Biochemist: The target is the mycobacterial lipoprotein LpqH: MHHKLIAALGAATLAASGAAACSSHHATPAAQDTVRGSGIAVARTNDATVIVDGQQHKVDGQLACTTYETDNEVGIGIGTAPKDVLIAVTLGDKPTVKRVTLQSIIGDYNLFAVYPEHGDNTATATKNGKTYTITGKAWGVNNSGQELTVPFQVTVTCP

The starting minibinder is: SEEERKERFKIKALFYSEFRKLIAEEAEEIDENGNIVYVLGGFRFDREYPSPEDLFELFKNDPEFREVVKKSVPKELFEELEEVLKEEE

In silico complex, binder last:
């Protein structure tokens, strides 16, 4: 049974607002005056193509593309936890991949790319207009601790 | 040592997996920037934070978060996380 718990938890909730304090992304896109329209782009649905281990997977939900100029980062979120794809790339027309997570896209595996702790899990990105293509290999584990390394490709157009 | 580092990251990855399930069961909001905000045990997270390493750093550095994790994740996983914490000191 799933419960949605509203933040009715006690004073620890207030003391634990670290996400707001620790979020480097609070340097808001609304303060940006050098890249018009580069802030937050959110759509209720997405048309991303997500291919993992040679199979296309539908990832339902929101698409969010957020520009964090002080971090030299575009964050791309496809879907909603626990089944989602999170991608960070550098700004500009020739982005490099900073990190990729592919959560529960194939079974209960959570897959990671661009993490040096596990060797050949790398990724590259291209950008054409607002469309990103991220290609690589991701490594991860399932709930039983079984490991998997597979190729992936994500094509997504930021709104 | 490299194999030890890989095993520690595997535990952090399992922790990240469990964390993602837990926040999926909690309430969600849209922040002022349009991003989804997840809440776990009174802690708030945007969808792009944390990474596996950042999540573990929060676990390492925040005793209140560590108590939330203790109450929320399977006992065996919590014990593994404490082992990783001990090994990285």
């Amino acid at each position: 049974m799933h419960h949605k718990l509203i933040a009715a938890l006690g004073a620890a909730t207030l003391a634990a607002s670290g996400a707001a304090a620790c979020s480097s992304h609070h340097a808001t896109p609304a303060a940006q005056d050098t890249v018009r329209g580069s802030g937050i782009a959110v759509a209720r649905t997405n048309d991303a193509t997500v291919i993992v281990d040679g199979q296309q997977h539908k990832v339902d939900g929101q698409l969010a593309c957020t520009t964090y100029e002080t971090d030299n980062e575009v964050g791309i979120g496809i879907g909603t936890a626990p089944k989602d794809v999170l991608i960070a790339v550098t700004l500009g027309d020739k982005p490099t991949v900073k990190r990729v997570t592919l959560q529960s896209i194939i079974g209960d595996y959570n897959l990671f790319a661009v993490y040096p702790e596990h060797g050949d899990n790398t990724a590259t990105a291209t950008k054409n207009g607002k469309t990103y293509t991220i290609t690589g290999k991701a490594w991860g584990v399932n709930n039983s601790g079984q490991e998997l390394t597979v190729p992936f490709q994500v094509t997504v157009t930021c709104p | 040592s490299e194999e030890e580092r890989k095993e520690r990251f595997k535990i952090k990855a399992l922790f990240y997996s469990e964390f993602r399930k837990l926040i999926a069961e909690e309430a969600e909001e849209i922040d002022e920037n349009g991003n989804i905000v997840y809440v776990l045990g009174g802690f708030r997270f945007d969808r792009e934070y944390p990474s596996p390493e950042d999540l573990f750093e929060l676990f390492k550095n925040d005793p209140e978060f560590r108590e939330v994790v203790k109450k929320s994740v399977p006992k065996e996983l919590f014990e593994e996380l404490e082992e990783v914490l001990k090994e990285e000191e």

Structural biologist: Every structure and binding outcome here is a prediction from a modeled interface, not a measurement.

Biochemist: What does K21Y/E28T do in the first trial?

Structural biologist: Binder Lys21, in the first helix, hydrogen-bonds to target Asn143, while loop residue Glu28 has no lasting contact. The pair is predicted to impair binding. Tyr21 reaches target Pro82 and Ser104 instead, but the binder shifts and its Lys10 loses a hydrogen bond to target Gly145, which may outweigh the gain.

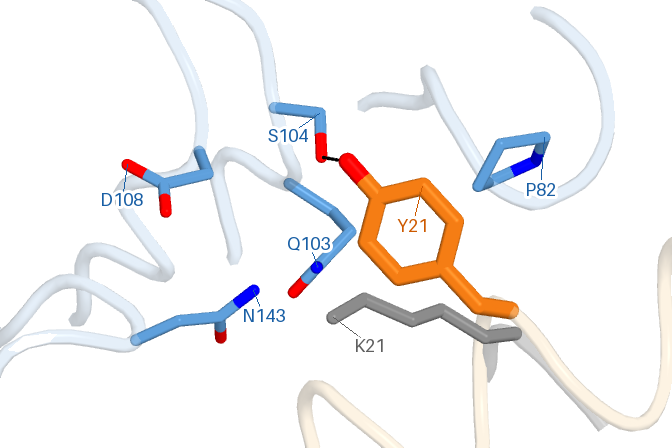
K21Y near target Pro82, Ser104 and Asn143, with the old side chain gray, the new orange and target residues blue. Dashes in these pictures mark polar contacts in a single prediction; the text goes by what most predictions agree on, which may be fewer bonds.

Biochemist: And E25F/E26D?

Structural biologist: Neither binder glutamate, at the end of that helix, holds onto the target. These swaps are expected to reduce affinity sharply. No reliable pose emerges, and the contacts don't say why.

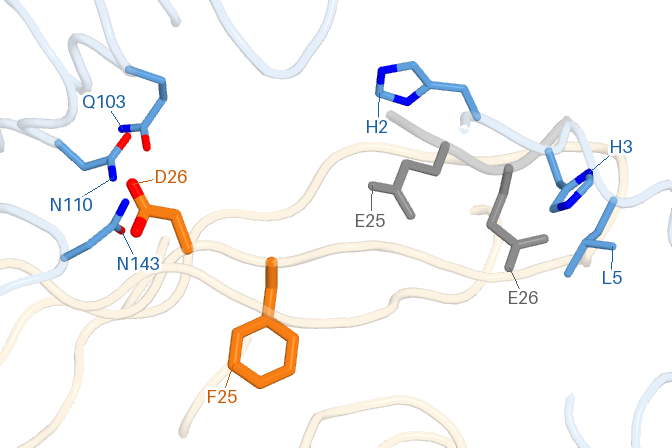
E25F/E26D overlaid on the parent pose, near target His3, Leu5 and Asn143.

Biochemist: What about I36Y/D46S/E48M?

Structural biologist: Binder Ile36 rests against target Gln62 and Thr80, Asp46 is free, and Glu48 hydrogen-bonds to target Tyr68 beside Gly75. Predicted binding is essentially unchanged, so the parent sequence stays. Met48 trades the hydrogen bond for contact with target Leu86, and Tyr36 loses Thr80; gains and losses may cancel.

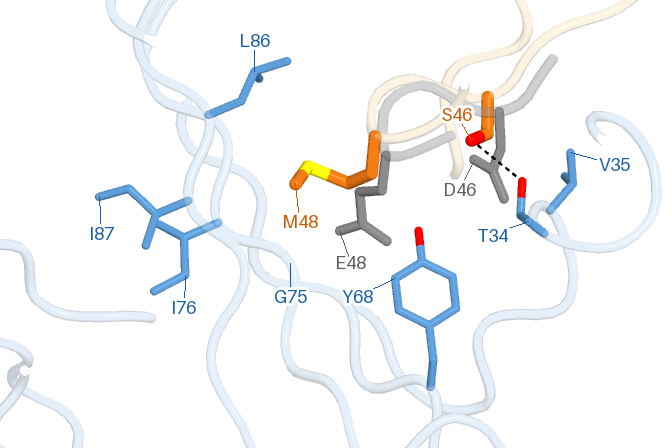
D46S and E48M near target Val35, Tyr68, Gly75 and Leu86.

Biochemist: What happens with R20F alone?

Structural biologist: Binder Arg20, in the first helix, forms a salt bridge with target Asp84 and lies against Gln103. The swap is computed to be strongly unfavorable. Phe20 only grazes Gln103, and nearby helix contacts disappear. A neutral ring cannot pair with Asp84, which probably explains the loss.

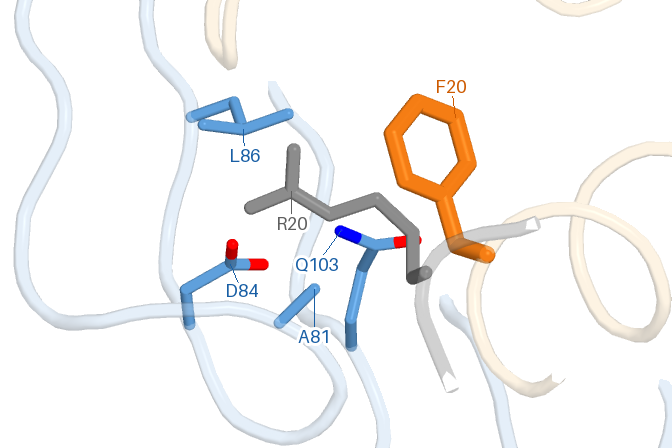
R20F near target Asp84 and Gln103.

Biochemist: And R20I/E64F?

Structural biologist: The same arginine goes, along with binder Glu64, which brushes target Ala16. This is predicted to impair binding severely. Ile20 contacts target Ala81 and Gln103, while Phe64 finds no partner. The missing salt bridge is again the likely cause.

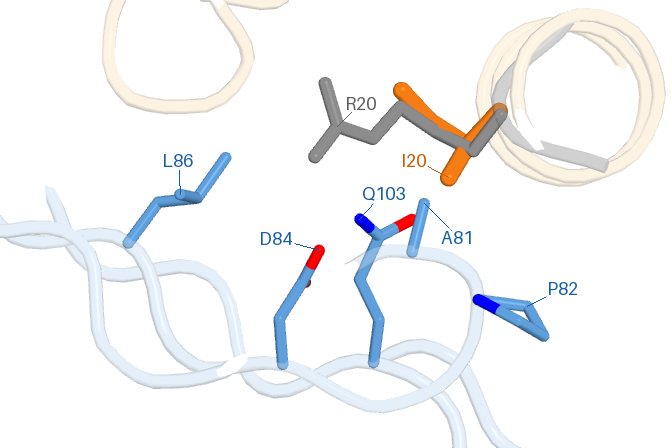
R20I near target Ala81, Asp84 and Gln103.

Biochemist: How does E28K/S72E fare?

Structural biologist: Neither binder residue has a steady partner. Affinity is expected to stay about level, and the swaps are not kept. Lys28 reaches target Thr80, apparently adding little.

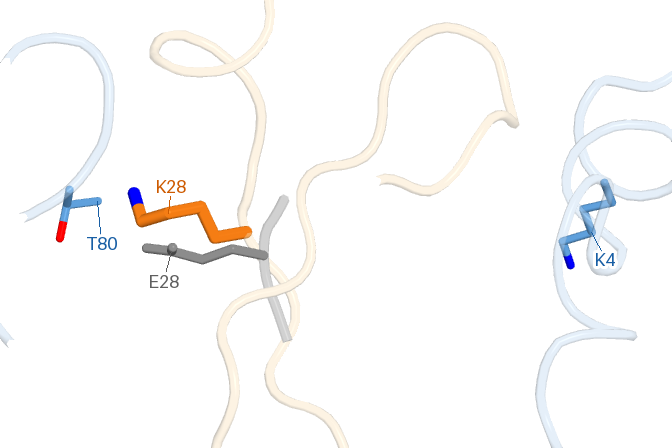
E28K near target Lys4 and Thr80.

Biochemist: What about A24L/E26I?

Structural biologist: Binder Ala24 nestles against target Ala81 and Pro82; Glu26 is free. The pair is computed to be highly unfavorable. There is no dependable pose. Leucine may crowd that target loop, though position 26 could also be responsible.

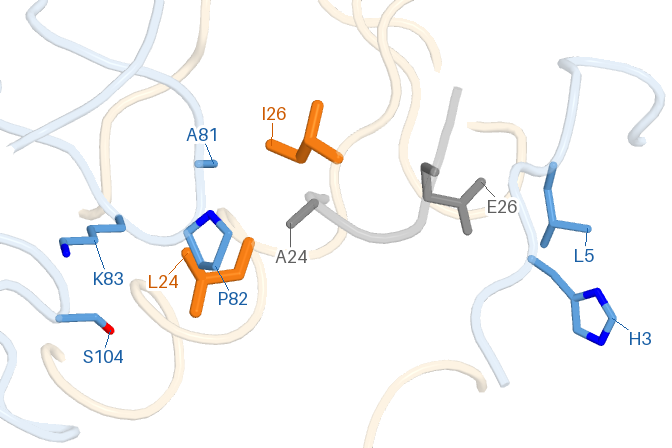
A24L/E26I overlaid on the parent pose, near target Ala81 and Pro82.

Biochemist: And G41E/E48M/Y49K?

Structural biologist: In the binder's loops, Gly41 is free, Glu48 meets target Tyr68 and Gly75, and Tyr49 skims Cys22. The trio is predicted to improve binding and becomes the parent sequence. Lys49 forms salt bridges with target Asp71 and Glu73, despite nearby Arg99. Met48 spreads across target Tyr68 and Gly75 through Gly77, its backbone hydrogen-bonding to Arg99, while Glu41 stays free. Charge pairing plausibly helps, since Met48 brought no net gain in its earlier combination, but no swap is isolated.

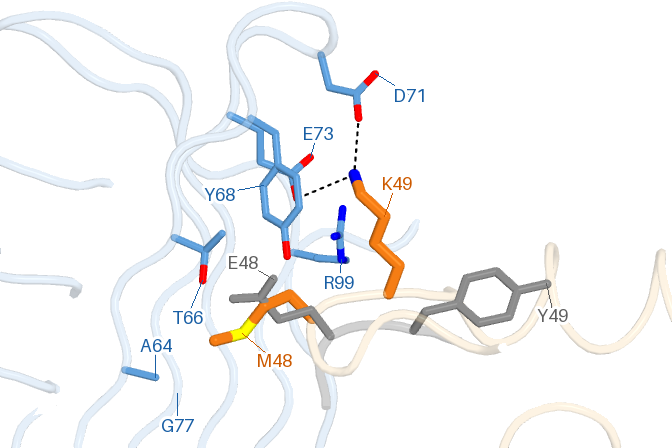
E48M and Y49K near target Tyr68, Asp71, Glu73 and Arg99.

Biochemist: What does E28Q/I36F do?

Structural biologist: Binder Glu28 now grazes target Gln62, and Ile36, on a strand, contacts target Ile40. Affinity is expected to fall. Phe36 adds target Val42, but Met48 slides off Ala64 and Gly77 toward Leu86. The larger ring may displace the binder.

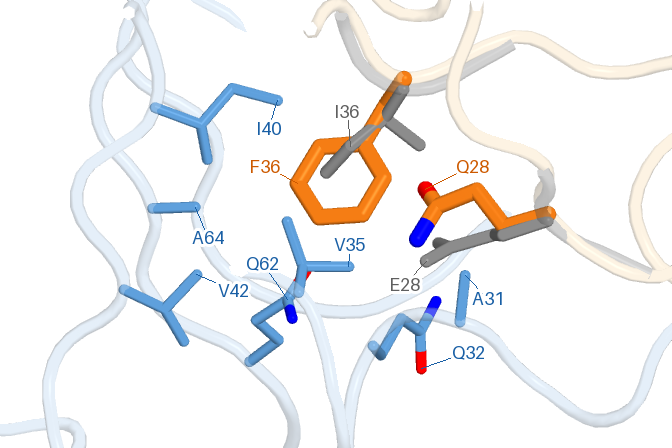
E28Q/I36F near target Ile40, Val42 and Gln62, with the parent overlaid on the new pose.

Biochemist: And A24M/E28D/P52S?

Structural biologist: Binder Ala24 meets target Ala81 and Pro82, Glu28 grazes Gln62, and Pro52 lies against Phe112 and Tyr115. This set is predicted to impair binding greatly. Met24 exchanges Pro82 for Thr80, Asp28 loses contact, and Ser52 scarcely reaches Tyr115. Both added bulk at 24 and lost aromatic packing at 52 could contribute.

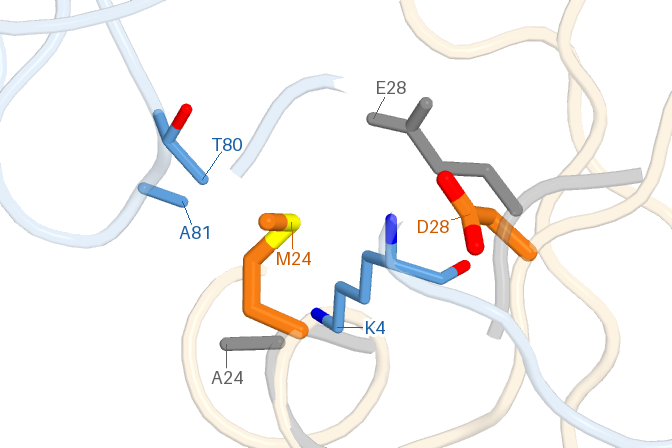
A24M and E28D near target Thr80 and Ala81, with the parent overlaid on the new pose.

Biochemist: What about A27V/E28Y/E53Q?

Structural biologist: Binder Ala27 and Glu28 lightly touch target Lys4 and Gln62, and Glu53 sits against the like-charged target Glu117. The combination is computed to be unfavorable. Val27 reaches target Leu9, Tyr28 skims Ala12, and Gln53 removes the like-charge pairing but most of the contact too. No clear cause stands out.

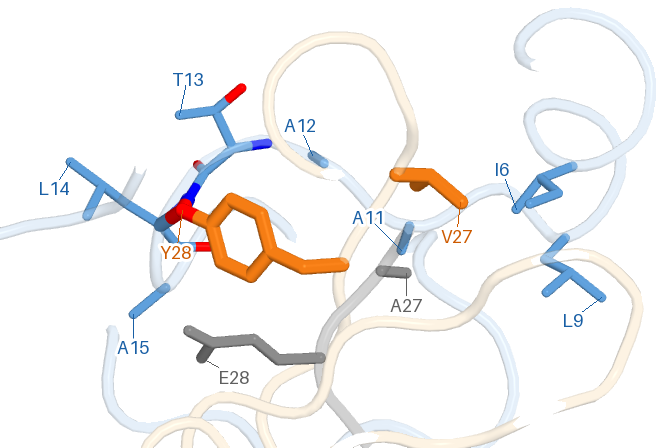
A27V and E28Y near target Leu9 and Ala12.

Biochemist: How does Y16F/V39P fare?

Structural biologist: Binder Tyr16 leans on target Phe112, and Val39 sits in a strand without target contact. The pair is expected to reduce affinity. Phe16 adds target Thr101 and Gln103, while binder Arg47 loses its hydrogen bond to Gln62. Proline lacks a backbone NH and may disturb the strand.

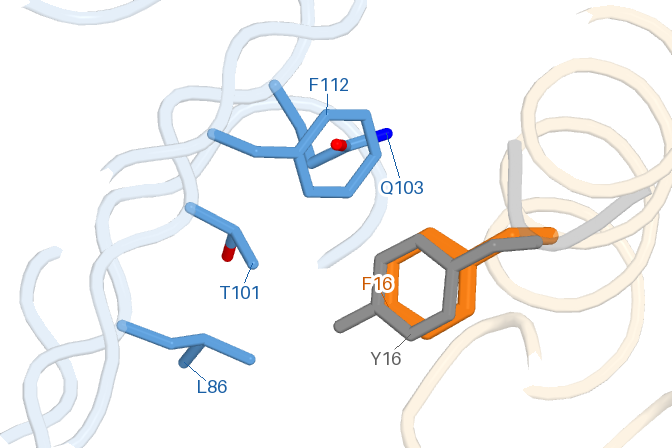
Y16F near target Thr101, Gln103 and Phe112.

Biochemist: And S51T/D54K?

Structural biologist: Binder Ser51, just before the second helix, brushes target Tyr115; Asp54 is free. These swaps are computed to be favorable and join the parent sequence. Thr51 settles against Tyr115, perhaps through its extra methyl group. Lys54 has no steady partner, though its charge could matter.

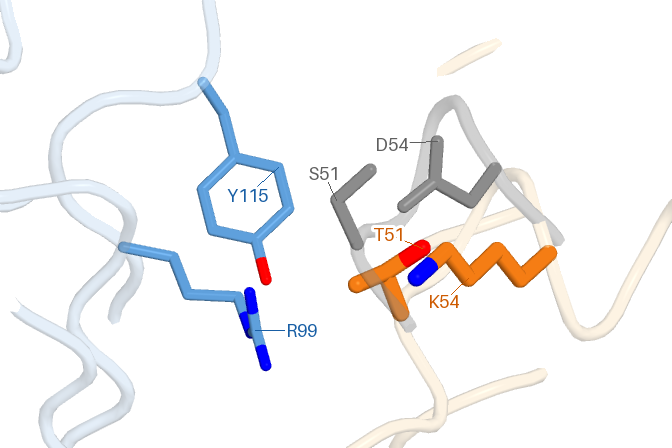
S51T/D54K with target Arg99 and Tyr115.

Biochemist: What does E7R do?

Structural biologist: Binder Glu7, in the first helix, lies near the like-charged target Glu147. The swap is expected to enhance affinity and enters the parent sequence. Arg7 makes no lasting contact, so relief of repulsion is the likely reason. The binder resettles, with Tyr16 reaching target Thr101 and Arg20 hydrogen-bonding to Gln103.

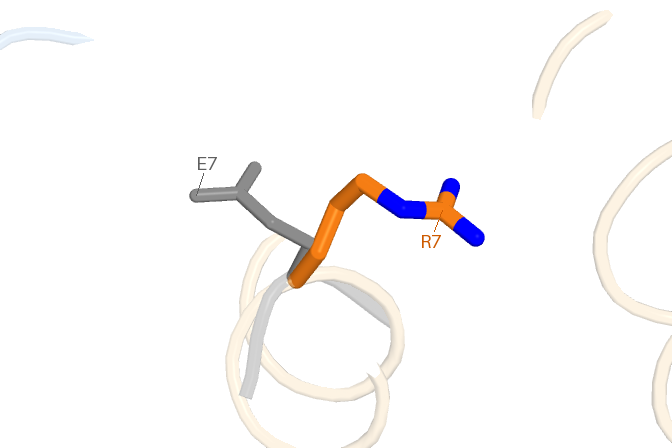
E7R with the parent overlaid on the new pose, and no target residue close enough to draw.

Biochemist: What about N35D?

Structural biologist: Binder Asn35, on a strand, hydrogen-bonds to the backbone of target Gly37. The swap is predicted to impair binding. Asp35 loses that bond and only skims target Thr66 and Tyr68, possibly because aspartate lacks the amide's hydrogen-bond donor.

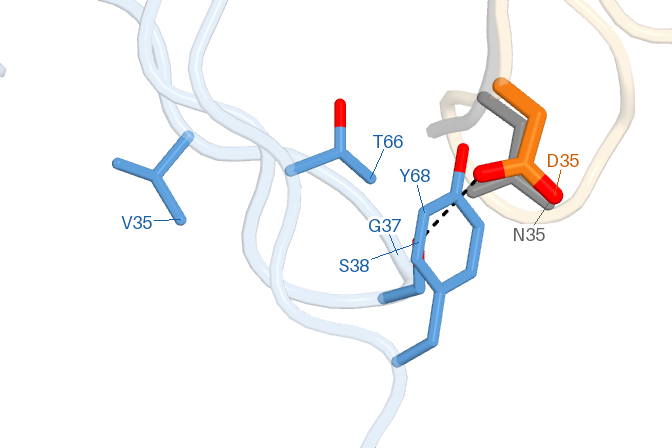
N35D near target Gly37, Thr66 and Tyr68.

Biochemist: And L14F/K21M/R44D?

Structural biologist: Binder Leu14 contacts target Val141, Lys21 hydrogen-bonds to Asn143, and Arg44 is free. The set is computed to be very unfavorable. No trustworthy pose results. Methionine cannot replace lysine's hydrogen bond, but any of the swaps could be responsible.

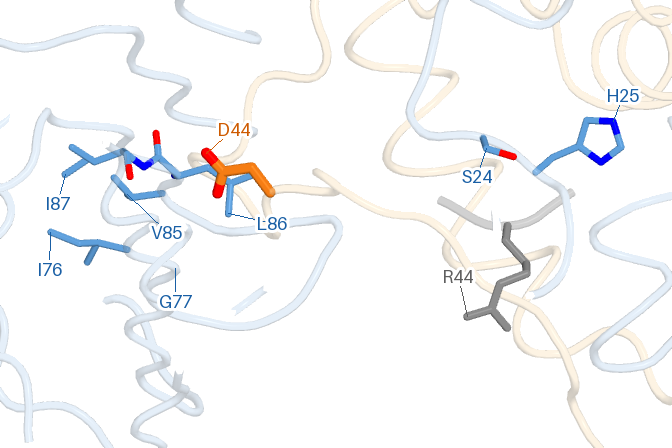
R44D overlaid on the parent pose, near target Ile76, Val85 and Leu86.

Biochemist: How does N35D/D62S/E80K fare?

Structural biologist: Binder Asn35 bonds to target Gly37, while Asp62 and Glu80 have no partners. Affinity is expected to drop. Asp35 again loses the bond, and Ser62 and Lys80 stay free, apparently unable to compensate.

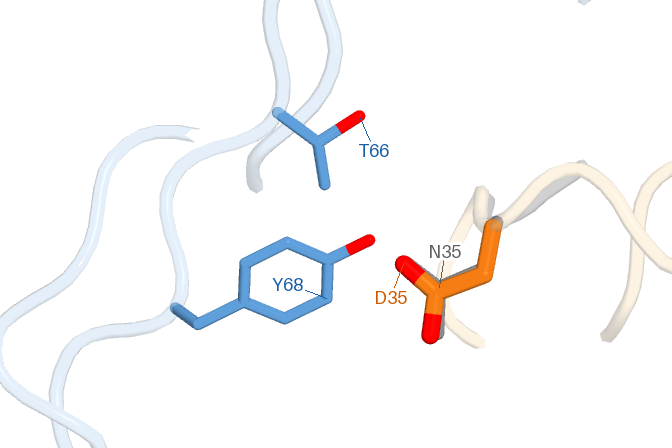
N35D near target Thr66 and Tyr68, with the parent overlaid on the new pose.

Biochemist: Which design comes out best?

Structural biologist: The one carrying E7R/G41E/E48M/Y49K/S51T/D54K, which has a confidently modeled interface and is predicted to bind far better than the start: SEEERKRRFKIKALFYSEFRKLIAEEAEEIDENGNIVYVLEGFRFDRMKPTPEKLFELFKNDPEFREVVKKSVPKELFEELEEVLKEEE

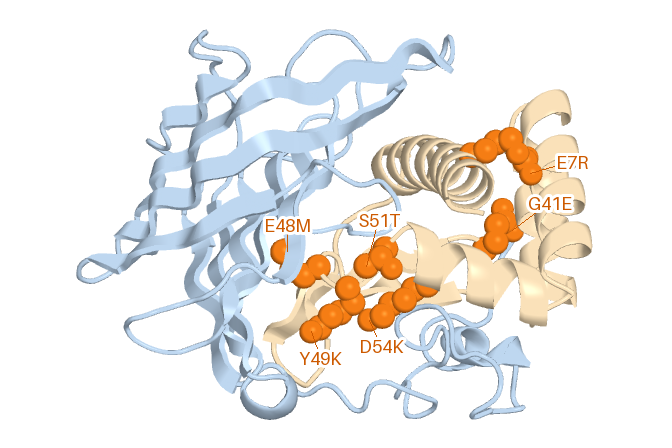
The final complex, with the target pale blue, the binder pale orange and changed side chains as orange spheres.

Biochemist: So what does this target want from a binder?

Structural biologist: The predictions favor a helix laying Phe9, Ala13, Leu14 and Tyr16 across the target's surface around Phe112, Trp139 and Val141. That helix holds positive charges at 10 and 20 for target Glu147 and Asp84, a hydrogen-bond donor at 21 for Asn143, and a small residue at 24 against Ala81 and Pro82.

Beyond it, they favor Asn35 for the target's Gly37 backbone, nonpolar Met48 near Tyr68 and Leu86, Lys49 beside Asp71 and Glu73, and Thr51 and Pro52 against Tyr115, though most of these were changed only in combination.

The clearest things to avoid are an acid at binder position 7 or 35 and a hydrophobic replacement for Arg20. Combined swaps also argue, less firmly, against bulk at 24, proline at 39 and serine at 52.